Supplementary Note: Stepwise Replacements in a Nanobody Directed at a Bacterial Zinc-Dependent Peptidase

Target, a bacterial zinc-dependent peptidase (possibly one domain of a longer protein): MTSLATMIAGMALLATARKPAAVIAVAPVGEAPAAEVAALVPVLSESFGCEIVIAPAVPLPARAWNASRRQYLSTTLLDSLARAKRPEWERLLGVADVDLYVPNLNFVFGEGDSGRGVAVFSLARLRGALFRKRAATEAVHELGHTFGLAHCDDPHCVMWFSNNLAETDRKGTHFCPRHQKELARSRL
Binder, the starting nanobody of 117 residues: QVQLQESGGGLVQPGGSLRLSCAASGSILSGYTVGWYRQAPGKQREPVAISLARGGNSYAEPVKGRFTISRDNAQNKVYLQMNSLKPEDTAVYYCWLYNTVTFDASWGQGTQVTVSS

Folding the sequences together gives this model.
Amino acid sequence: MTSLATMIAGMALLATARKPAAVIAVAPVGEAPAAEVAALVPVLSESFGCEIVIAPAVPLPARAWNASRRQYLSTTLLDSLARAKRPEWERLLGVADVDLYVPNLNFVFGEGDSGRGVAVFSLARLRGALFRKRAATEAVHELGHTFGLAHCDDPHCVMWFSNNLAETDRKGTHFCPRHQKELARSRL
Amino acid sequence: QVQLQESGGGLVQPGGSLRLSCAASGSILSGYTVGWYRQAPGKQREPVAISLARGGNSYAEPVKGRFTISRDNAQNKVYLQMNSLKPEDTAVYYCWLYNTVTFDASWGQGTQVTVSS
């Protein structure tokens, strides 16, 4: 009685004593390197101003594979992420290490789904001297979409649409002032 | 180059506690993100806990509520308090230091934690 009541009271006090913090989860998809997933936590915490939780890996769905393209359909990865997302996570970001596509494009770096609060991006095309900066840029970009942010015309805003790595490297990890305000409003 | 050395691993029974320590030399911990990773036999190295340079902590879901990361910048050390240990926590635990400006990471040599009756 006393031991159980103490544990319940302690858990309830902890939950009520802290503000309802938005929590964003980040998870590897398939065999994505866990070290690179964790390296995103500092930039995501700073960019979104919230606690970042490292979720268990989400399986890479075999049905996403397109043999003729040798790529995975990013939309199908989003379905797996949506099923894995827990209610206490405001958003879930998946980090893959396989090549991604959507119909009518040769490839995509990532995809976001604001309706379900999930996003995915892939490390597969980001390797090089700026690898971790590129990964941070794509992570912030795709999560930005889940908060309703559209692409930006400012090439120095993280929401700028990039077609290649040079454009990704130019835009960096920061929102322009307009998108920073939009993000803040979406979080109210 | 930063050198990281872990200590405090060992054999413990399920439900027990251990406190891991990581000493850094060659650089000052303040201003860096630091953390703990672990690797169980046959598995990938996975993150456990992260102490952010600007403050705040992040935990992997399986350890949240049981493990607590802390740092002592004056002694240039980071700690992992591990409570309510389970057999699935058996792994080599690695200290990790990350520079958020340069995006560089450093790793320790690892310390074995074994949870078994």

Residues were numbered sequentially along each chain as shown, not by an antibody scheme. The structures and binding effects described here were all computed; none was measured.

The site lay on a mixed surface of the target. Helical residues supplied a largely nonpolar face (Ala34, Ala35, Ala38, Ala39, Val41 and Pro42), with Ser45 nearby and the positively charged Arg132 and Lys133 on another stretch. An exposed strand, Glu51 to Ala55, offered nonpolar side chains and backbone hydrogen-bonding groups. Loops contributed Ala32, Pro33, Gly49, Pro56, Arg86, Glu88 and Trp89. The starting nanobody was not placed on the target with confidence, so its contacts could not be described.

Each step below was built on the best design so far and compared with it.

1. The first step combined two replacements in CDR3 of the binder, Phe103Leu and Ala105Val. The binding outcome for the pair, with the best design so far as the point of comparison, was predicted to be a loss, and the starting design was retained. Neither the old nor the new side chains could be assigned reliable contacts, because the model was unsure of the binder's placement in both cases. The contacts therefore gave no explanation, and the two effects could not be separated.

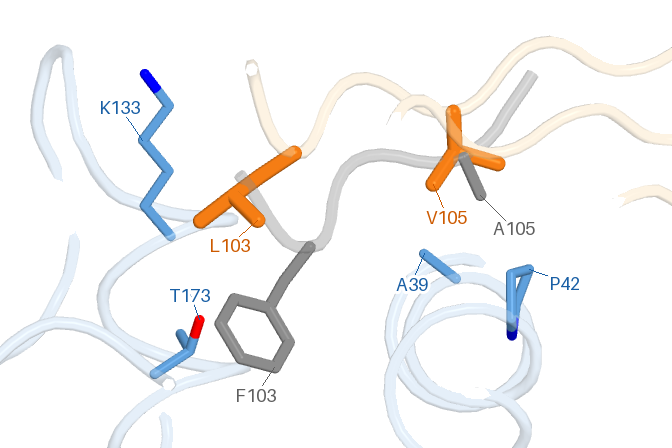
Close-up of Phe103Leu and Ala105Val, with the old binder laid onto the new pose: old side chains gray, new ones orange, and target residues Ala39, Pro42, Lys133 and Thr173 blue. These views use one predicted model apiece and draw its polar contacts as dashes; the description keeps to bonds found in a majority of the models.

2. The second step also paired two CDR3 replacements, Tyr98Arg and Phe103Ile. The variant carrying both was predicted to associate with the target less readily than the best design so far, and it was not carried forward. Placement was again uncertain before and after, so no contact at either position could be credited or blamed. The loss belonged to the pair.

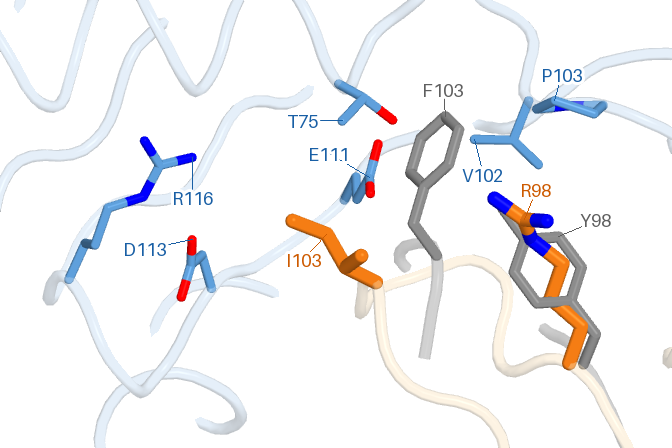
Close-up of Tyr98Arg and Phe103Ile, with the old binder laid onto the new pose and target residues Thr75, Val102, Pro103, Glu111, Asp113 and Arg116 drawn.

3. The third step made a single replacement in CDR2, Ser58Ala. The binder bearing it was predicted to engage the target more tightly than the best design so far, and it became the new best. Ser58 had no dependable contact to describe, whereas Ala58 was modelled against the target's Ile52, on the exposed strand. A plausible reason is that a small, nonpolar side chain suits this nonpolar neighbor better than a small polar one.

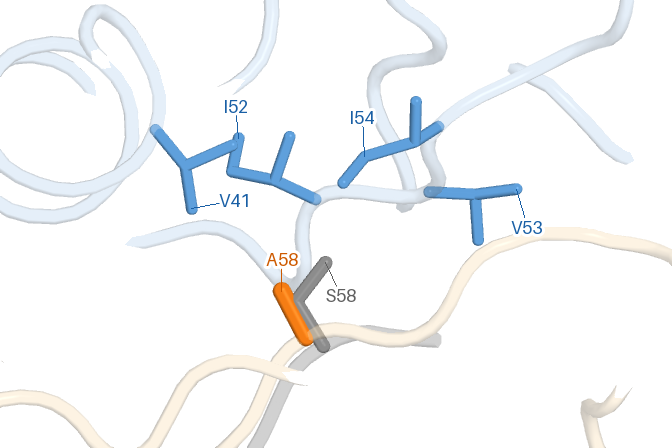
Close-up of Ser58Ala, with target residues Val41, Ile52, Val53 and Ile54 drawn.

4. The fourth step combined two CDR2 replacements, Arg54Asp and Gly56Lys. The binding outcome for the pair, against the best design so far, was predicted to be a large gain, and both were carried forward. The modelled contacts changed little: Arg54 had only grazed the target's Glu46, Asp54 made no lasting contact, and Lys56 came into slight contact with Ser45 and Gly49 where Gly56 had none. Such small differences do not account for so large a gain, and the pair was never split.

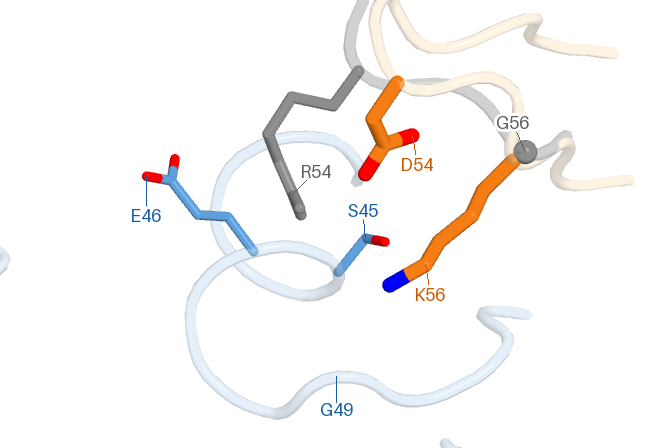
Close-up of Arg54Asp and Gly56Lys, with target residues Ser45, Glu46 and Gly49 drawn.

5. The fifth step paired two CDR3 replacements, Tyr98Ser and Phe103Trp. The variant was predicted to associate far less readily than the best design so far, which was kept. In that design, Tyr98 lay against the target's Ala39, Pro42 and Arg132, while Phe103 packed on Arg132 and Lys133 and its backbone hydrogen-bonded to Arg132. With both replaced, the model no longer placed the binder confidently. Losing the broad aromatic surface at 98 may have contributed, but this step alone could not apportion the loss.

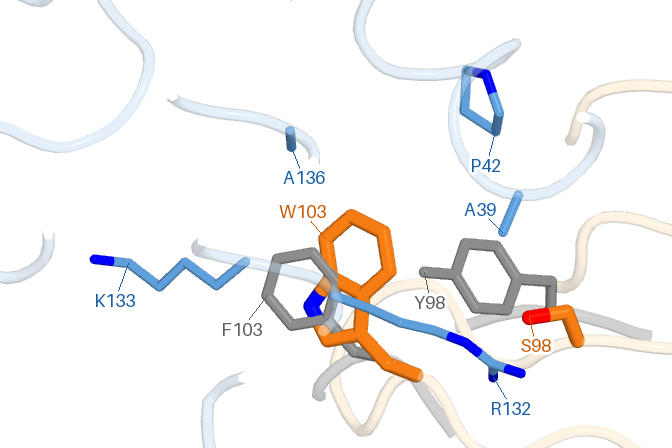
Close-up of Tyr98Ser and Phe103Trp, with target residues Ala39, Pro42, Arg132, Lys133 and Ala136 drawn.

6. The sixth step made one CDR3 replacement, Val101Thr. The binder bearing it was predicted to engage the target about as tightly as the best design so far, which stayed unchanged. Neither Val101 nor Thr101 held a lasting contact with the target. The exchange of a nonpolar side chain for a polar one of similar size probably mattered little because the position did not take part in the interface.

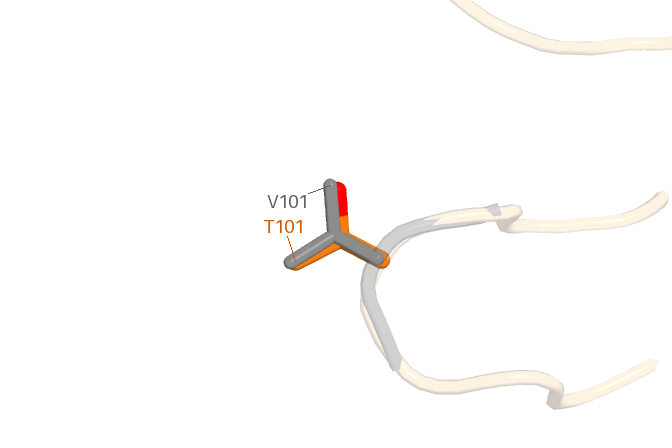
Close-up of Val101Thr, with no target residue close enough to be drawn.

7. The seventh step replaced one CDR3 residue, Phe103Gln. The binding outcome, compared with the best design so far, was predicted to be a loss, and Phe103 was retained. Gln103 kept the backbone hydrogen bond to the target's Arg132 and still packed on that residue, but contact with Lys133 disappeared. Elsewhere, the Tyr37 side chain lost its hydrogen bond to the backbone of Ala35, and Tyr98 came away from Pro42. The polar side chain of Gln was probably a poorer packing surface than the nonpolar ring of Phe.

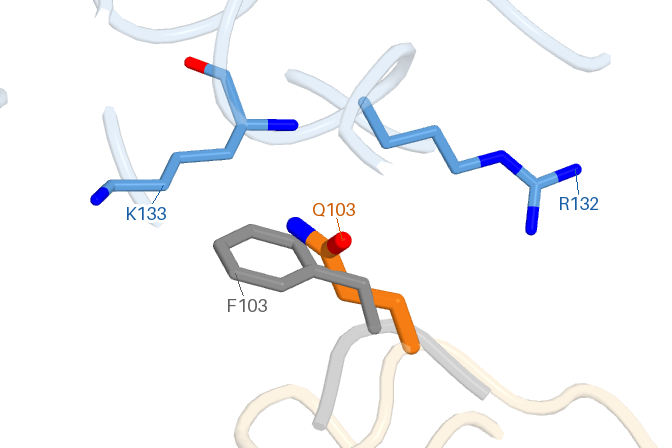
Close-up of Phe103Gln, with target residues Arg132 and Lys133 drawn.

8. The eighth step made one CDR3 replacement, Ala105Asp. The variant was predicted to associate with the target more readily than the best design so far, and it became the new best. Ala105 had only brushed the target's Arg132; Asp105 formed a salt bridge with it. The likely reason is simple charge pairing, a negative side chain set beside a positive one.

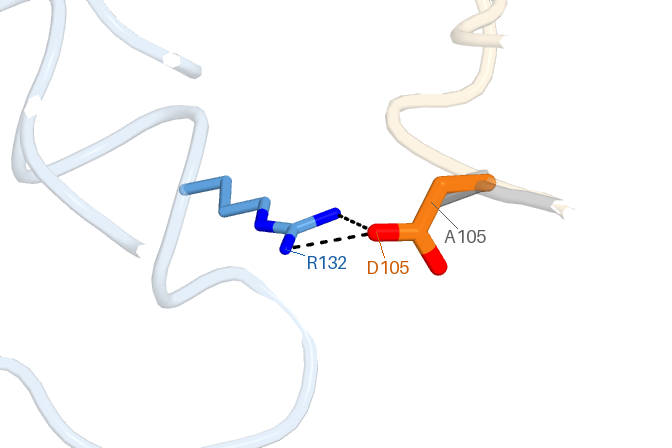
Close-up of Ala105Asp, with target residue Arg132 drawn.

9. The ninth step made one CDR3 replacement, Tyr98Gly. The binder bearing it was predicted to engage the target far less tightly than the best design so far, which was kept. Tyr98 had covered the target's Ala39, Pro42 and Arg132, and Gly98 made no lasting contact at all. The hydrogen bond from the Tyr37 side chain to the backbone of Ala35 and the packing of Trp96 on Ala39 were lost as well. Gly has no side chain with which to fill the space, which probably explains much of the loss.

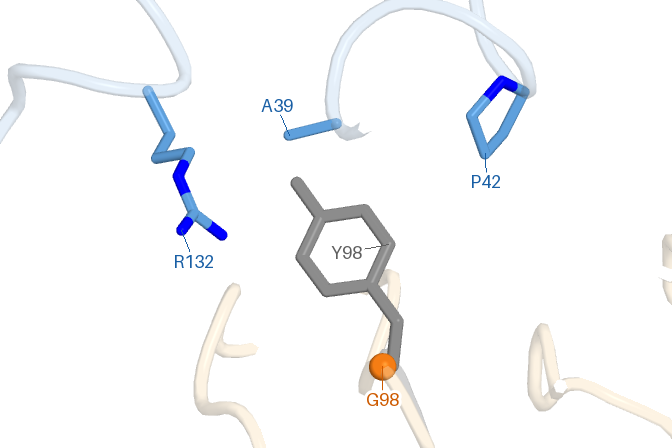
Close-up of Tyr98Gly, with target residues Ala39, Pro42 and Arg132 drawn.

10. The tenth step made one CDR3 replacement, Phe103Leu. The binding outcome, with the best design so far as the point of comparison, was predicted to be a wash, and Phe103 stayed in place. Leu103 reproduced the earlier contacts: a backbone hydrogen bond to the target's Arg132 and packing on Arg132 and Lys133. It appears that a sizeable nonpolar side chain sufficed here and that an aromatic ring was not essential.

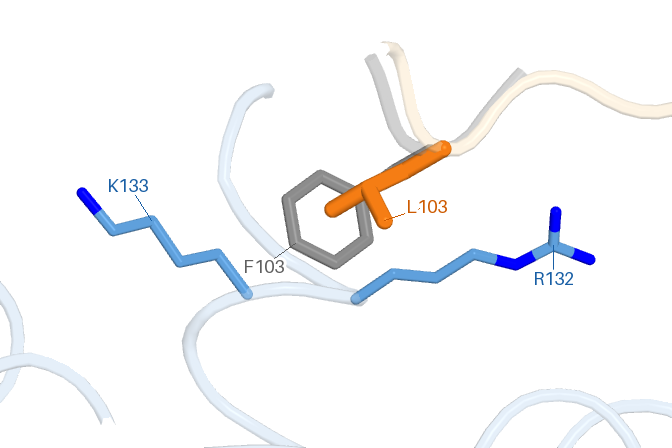
Close-up of Phe103Leu, with target residues Arg132 and Lys133 drawn.

11. The eleventh step made one CDR1 replacement, Thr33Ile. The variant was predicted to associate less readily than the best design so far, and Thr33 was retained. Both Thr33 and Ile33 packed on the target's Pro42, so the direct contact did not explain the result. The differences lay elsewhere, in the lost hydrogen bond from the Tyr37 side chain to the backbone of Ala35 and the lost packing of Trp96 on Ala39. The bulkier Ile may have disturbed these neighbors.

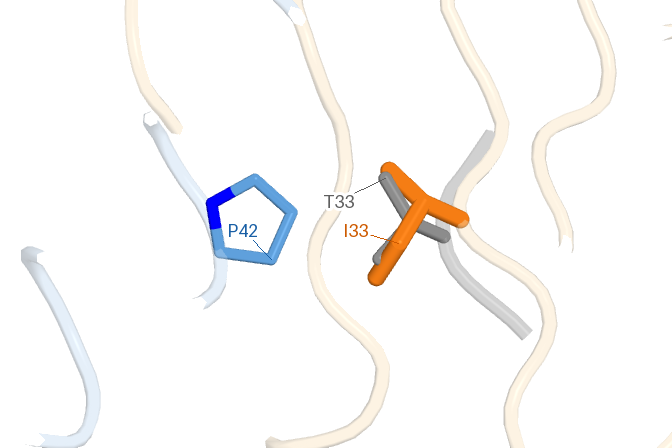
Close-up of Thr33Ile, with target residue Pro42 drawn.

12. The twelfth step combined two CDR2 replacements, Leu52Glu and Lys56Thr. The binder bearing both was predicted to engage the target far less tightly than the best design so far, which was kept. Leu52 had packed on the target's Pro42, and Lys56 had made slight contact with Ser45 and Gly49; the variant had no reliable placement. A charged Glu is a poor substitute for Leu against a nonpolar proline, which may have contributed, but the two effects were not separated.

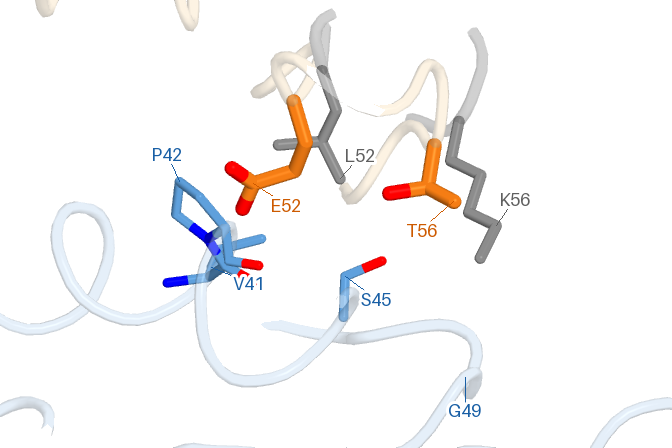
Close-up of Leu52Glu and Lys56Thr, with the variant laid onto the earlier design's pose and target residues Val41, Pro42, Ser45 and Gly49 drawn.

13. The thirteenth step made one CDR3 replacement, Tyr98Ser. The binding outcome, compared with the best design so far, was predicted to be a large loss, and Tyr98 was retained. Ser98 kept only a faint touch on the target's Arg132, giving up Ala39 and Pro42. Also lost were the side-chain hydrogen bonds of Tyr37 and Gln44 to the backbones of Ala35 and Ala34, and the packing of Glu61 on Pro56. Ser was probably too small to replace the contact surface of Tyr.

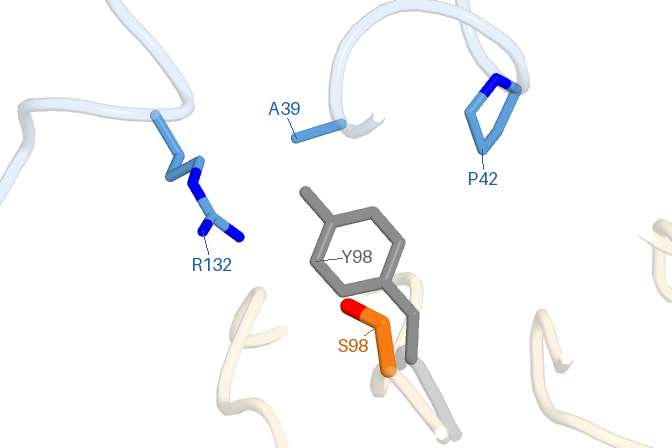
Close-up of Tyr98Ser, with target residues Ala39, Pro42 and Arg132 drawn.

14. The fourteenth step made one CDR2 replacement, Ala58Leu. The variant was predicted to associate far less readily than the best design so far, and Ala58 was kept. Leu58 packed on the target's Val41 instead of Ile52. Thr100 gained contacts with Val43 and Glu46, including a hydrogen bond to Glu46, but Ile50 lost Val41, Tyr59 lost its backbone pairing with Ile54, and Glu61 lost its packing on Val53. Leu was probably too large for a position close to the strand.

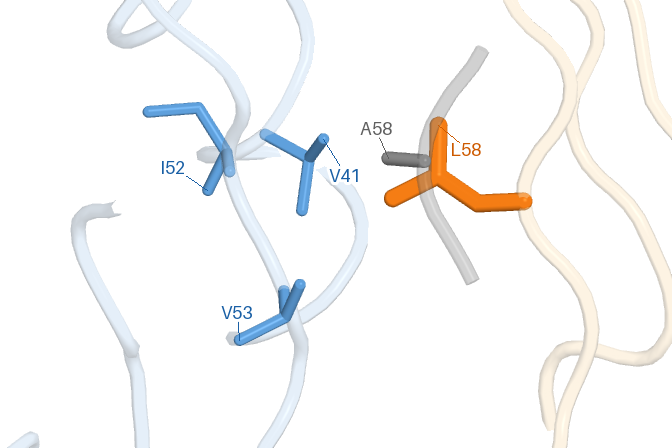
Close-up of Ala58Leu, with target residues Val41, Ile52 and Val53 drawn.

15. The fifteenth step made one CDR3 replacement, Asp105Trp. The binder bearing it was predicted to engage the target far less tightly than the best design so far, and Asp105 was retained. Trp105 packed on the target's Ala35 and Ala39, but the salt bridge with Arg132 was gone. So were the hydrogen bond from the Gln44 side chain to the backbone of Ala34, the packing of Glu61 on Pro56 and that of Trp96 on Ala39. The new nonpolar contact apparently did not repay the lost charge pairing.

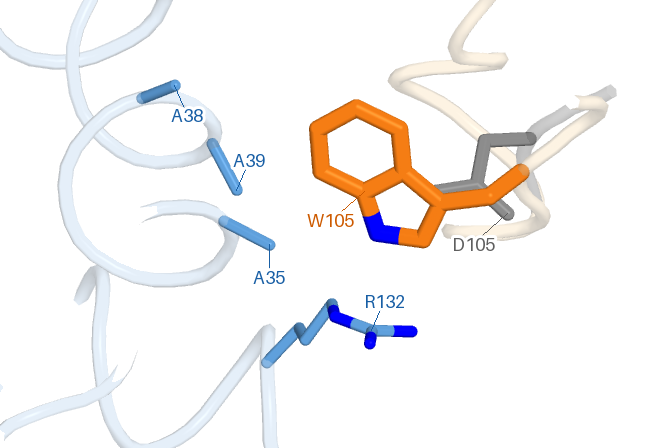
Close-up of Asp105Trp, with target residues Ala35, Ala38, Ala39 and Arg132 drawn.

The overall best was therefore the design from step 8, which carried Arg54Asp, Gly56Lys, Ser58Ala and Ala105Asp. It was predicted to bind far better than the starting nanobody, with a confidently modelled interface.

Final design: QVQLQESGGGLVQPGGSLRLSCAASGSILSGYTVGWYRQAPGKQREPVAISLADGKNAYAEPVKGRFTISRDNAQNKVYLQMNSLKPEDTAVYYCWLYNTVTFDDSWGQGTQVTVSS

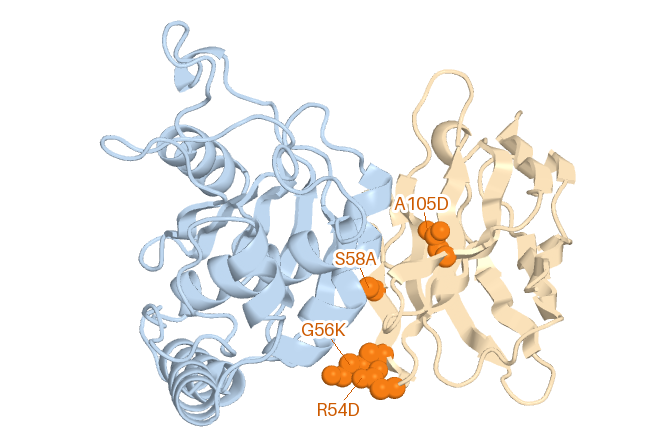
The whole final complex, with the target pale blue, the binder pale orange, and the side chains that differ from the start shown as orange spheres.

Taken together, the predictions favored a binder that set nonpolar and aromatic side chains against the target's helical face, paired with its exposed strand, and placed a negative charge beside Arg132. Position 98 called for the broad aromatic side chain of Tyr, resting on Ala39, Pro42 and Arg132; Gly and Ser were each far worse there on their own. Position 105 favored Asp for its salt bridge with Arg132, over both Ala and the bulky Trp. Position 103 favored a sizeable nonpolar side chain: Phe and Leu were about equal in the later design, while polar Gln was worse. Ile and Trp at 103 were tried only alongside changes at 98, so they remain unresolved.

In CDR2, position 58 favored a small, nonpolar residue beside Ile52, with Ala preferred to Ser and Leu best avoided. Leu52 packed on Pro42, and a charge there looks unwise, although Glu was tested only together with Lys56Thr. Asp54 and Lys56 brought a large predicted gain as a pair, for reasons the contacts left open. In CDR1, Thr33 was preferred to the bulkier Ile, while position 101 accepted Val or Thr equally.

The framework also carried part of the modelled interface, though none of these positions was varied. Tyr37 and Gln44 used their side chains to hydrogen-bond the backbones of Ala35 and Ala34, Pro47 packed on Ala34, Ala38 and Ile54, and Lys64 formed a salt bridge with Glu51. Glu61 formed one with Arg86 but also sat near the like-charged Glu88. Keeping these residues would be the cautious choice, as would avoiding replacements that shrink Tyr98, crowd position 58 or remove the negative charge at 105.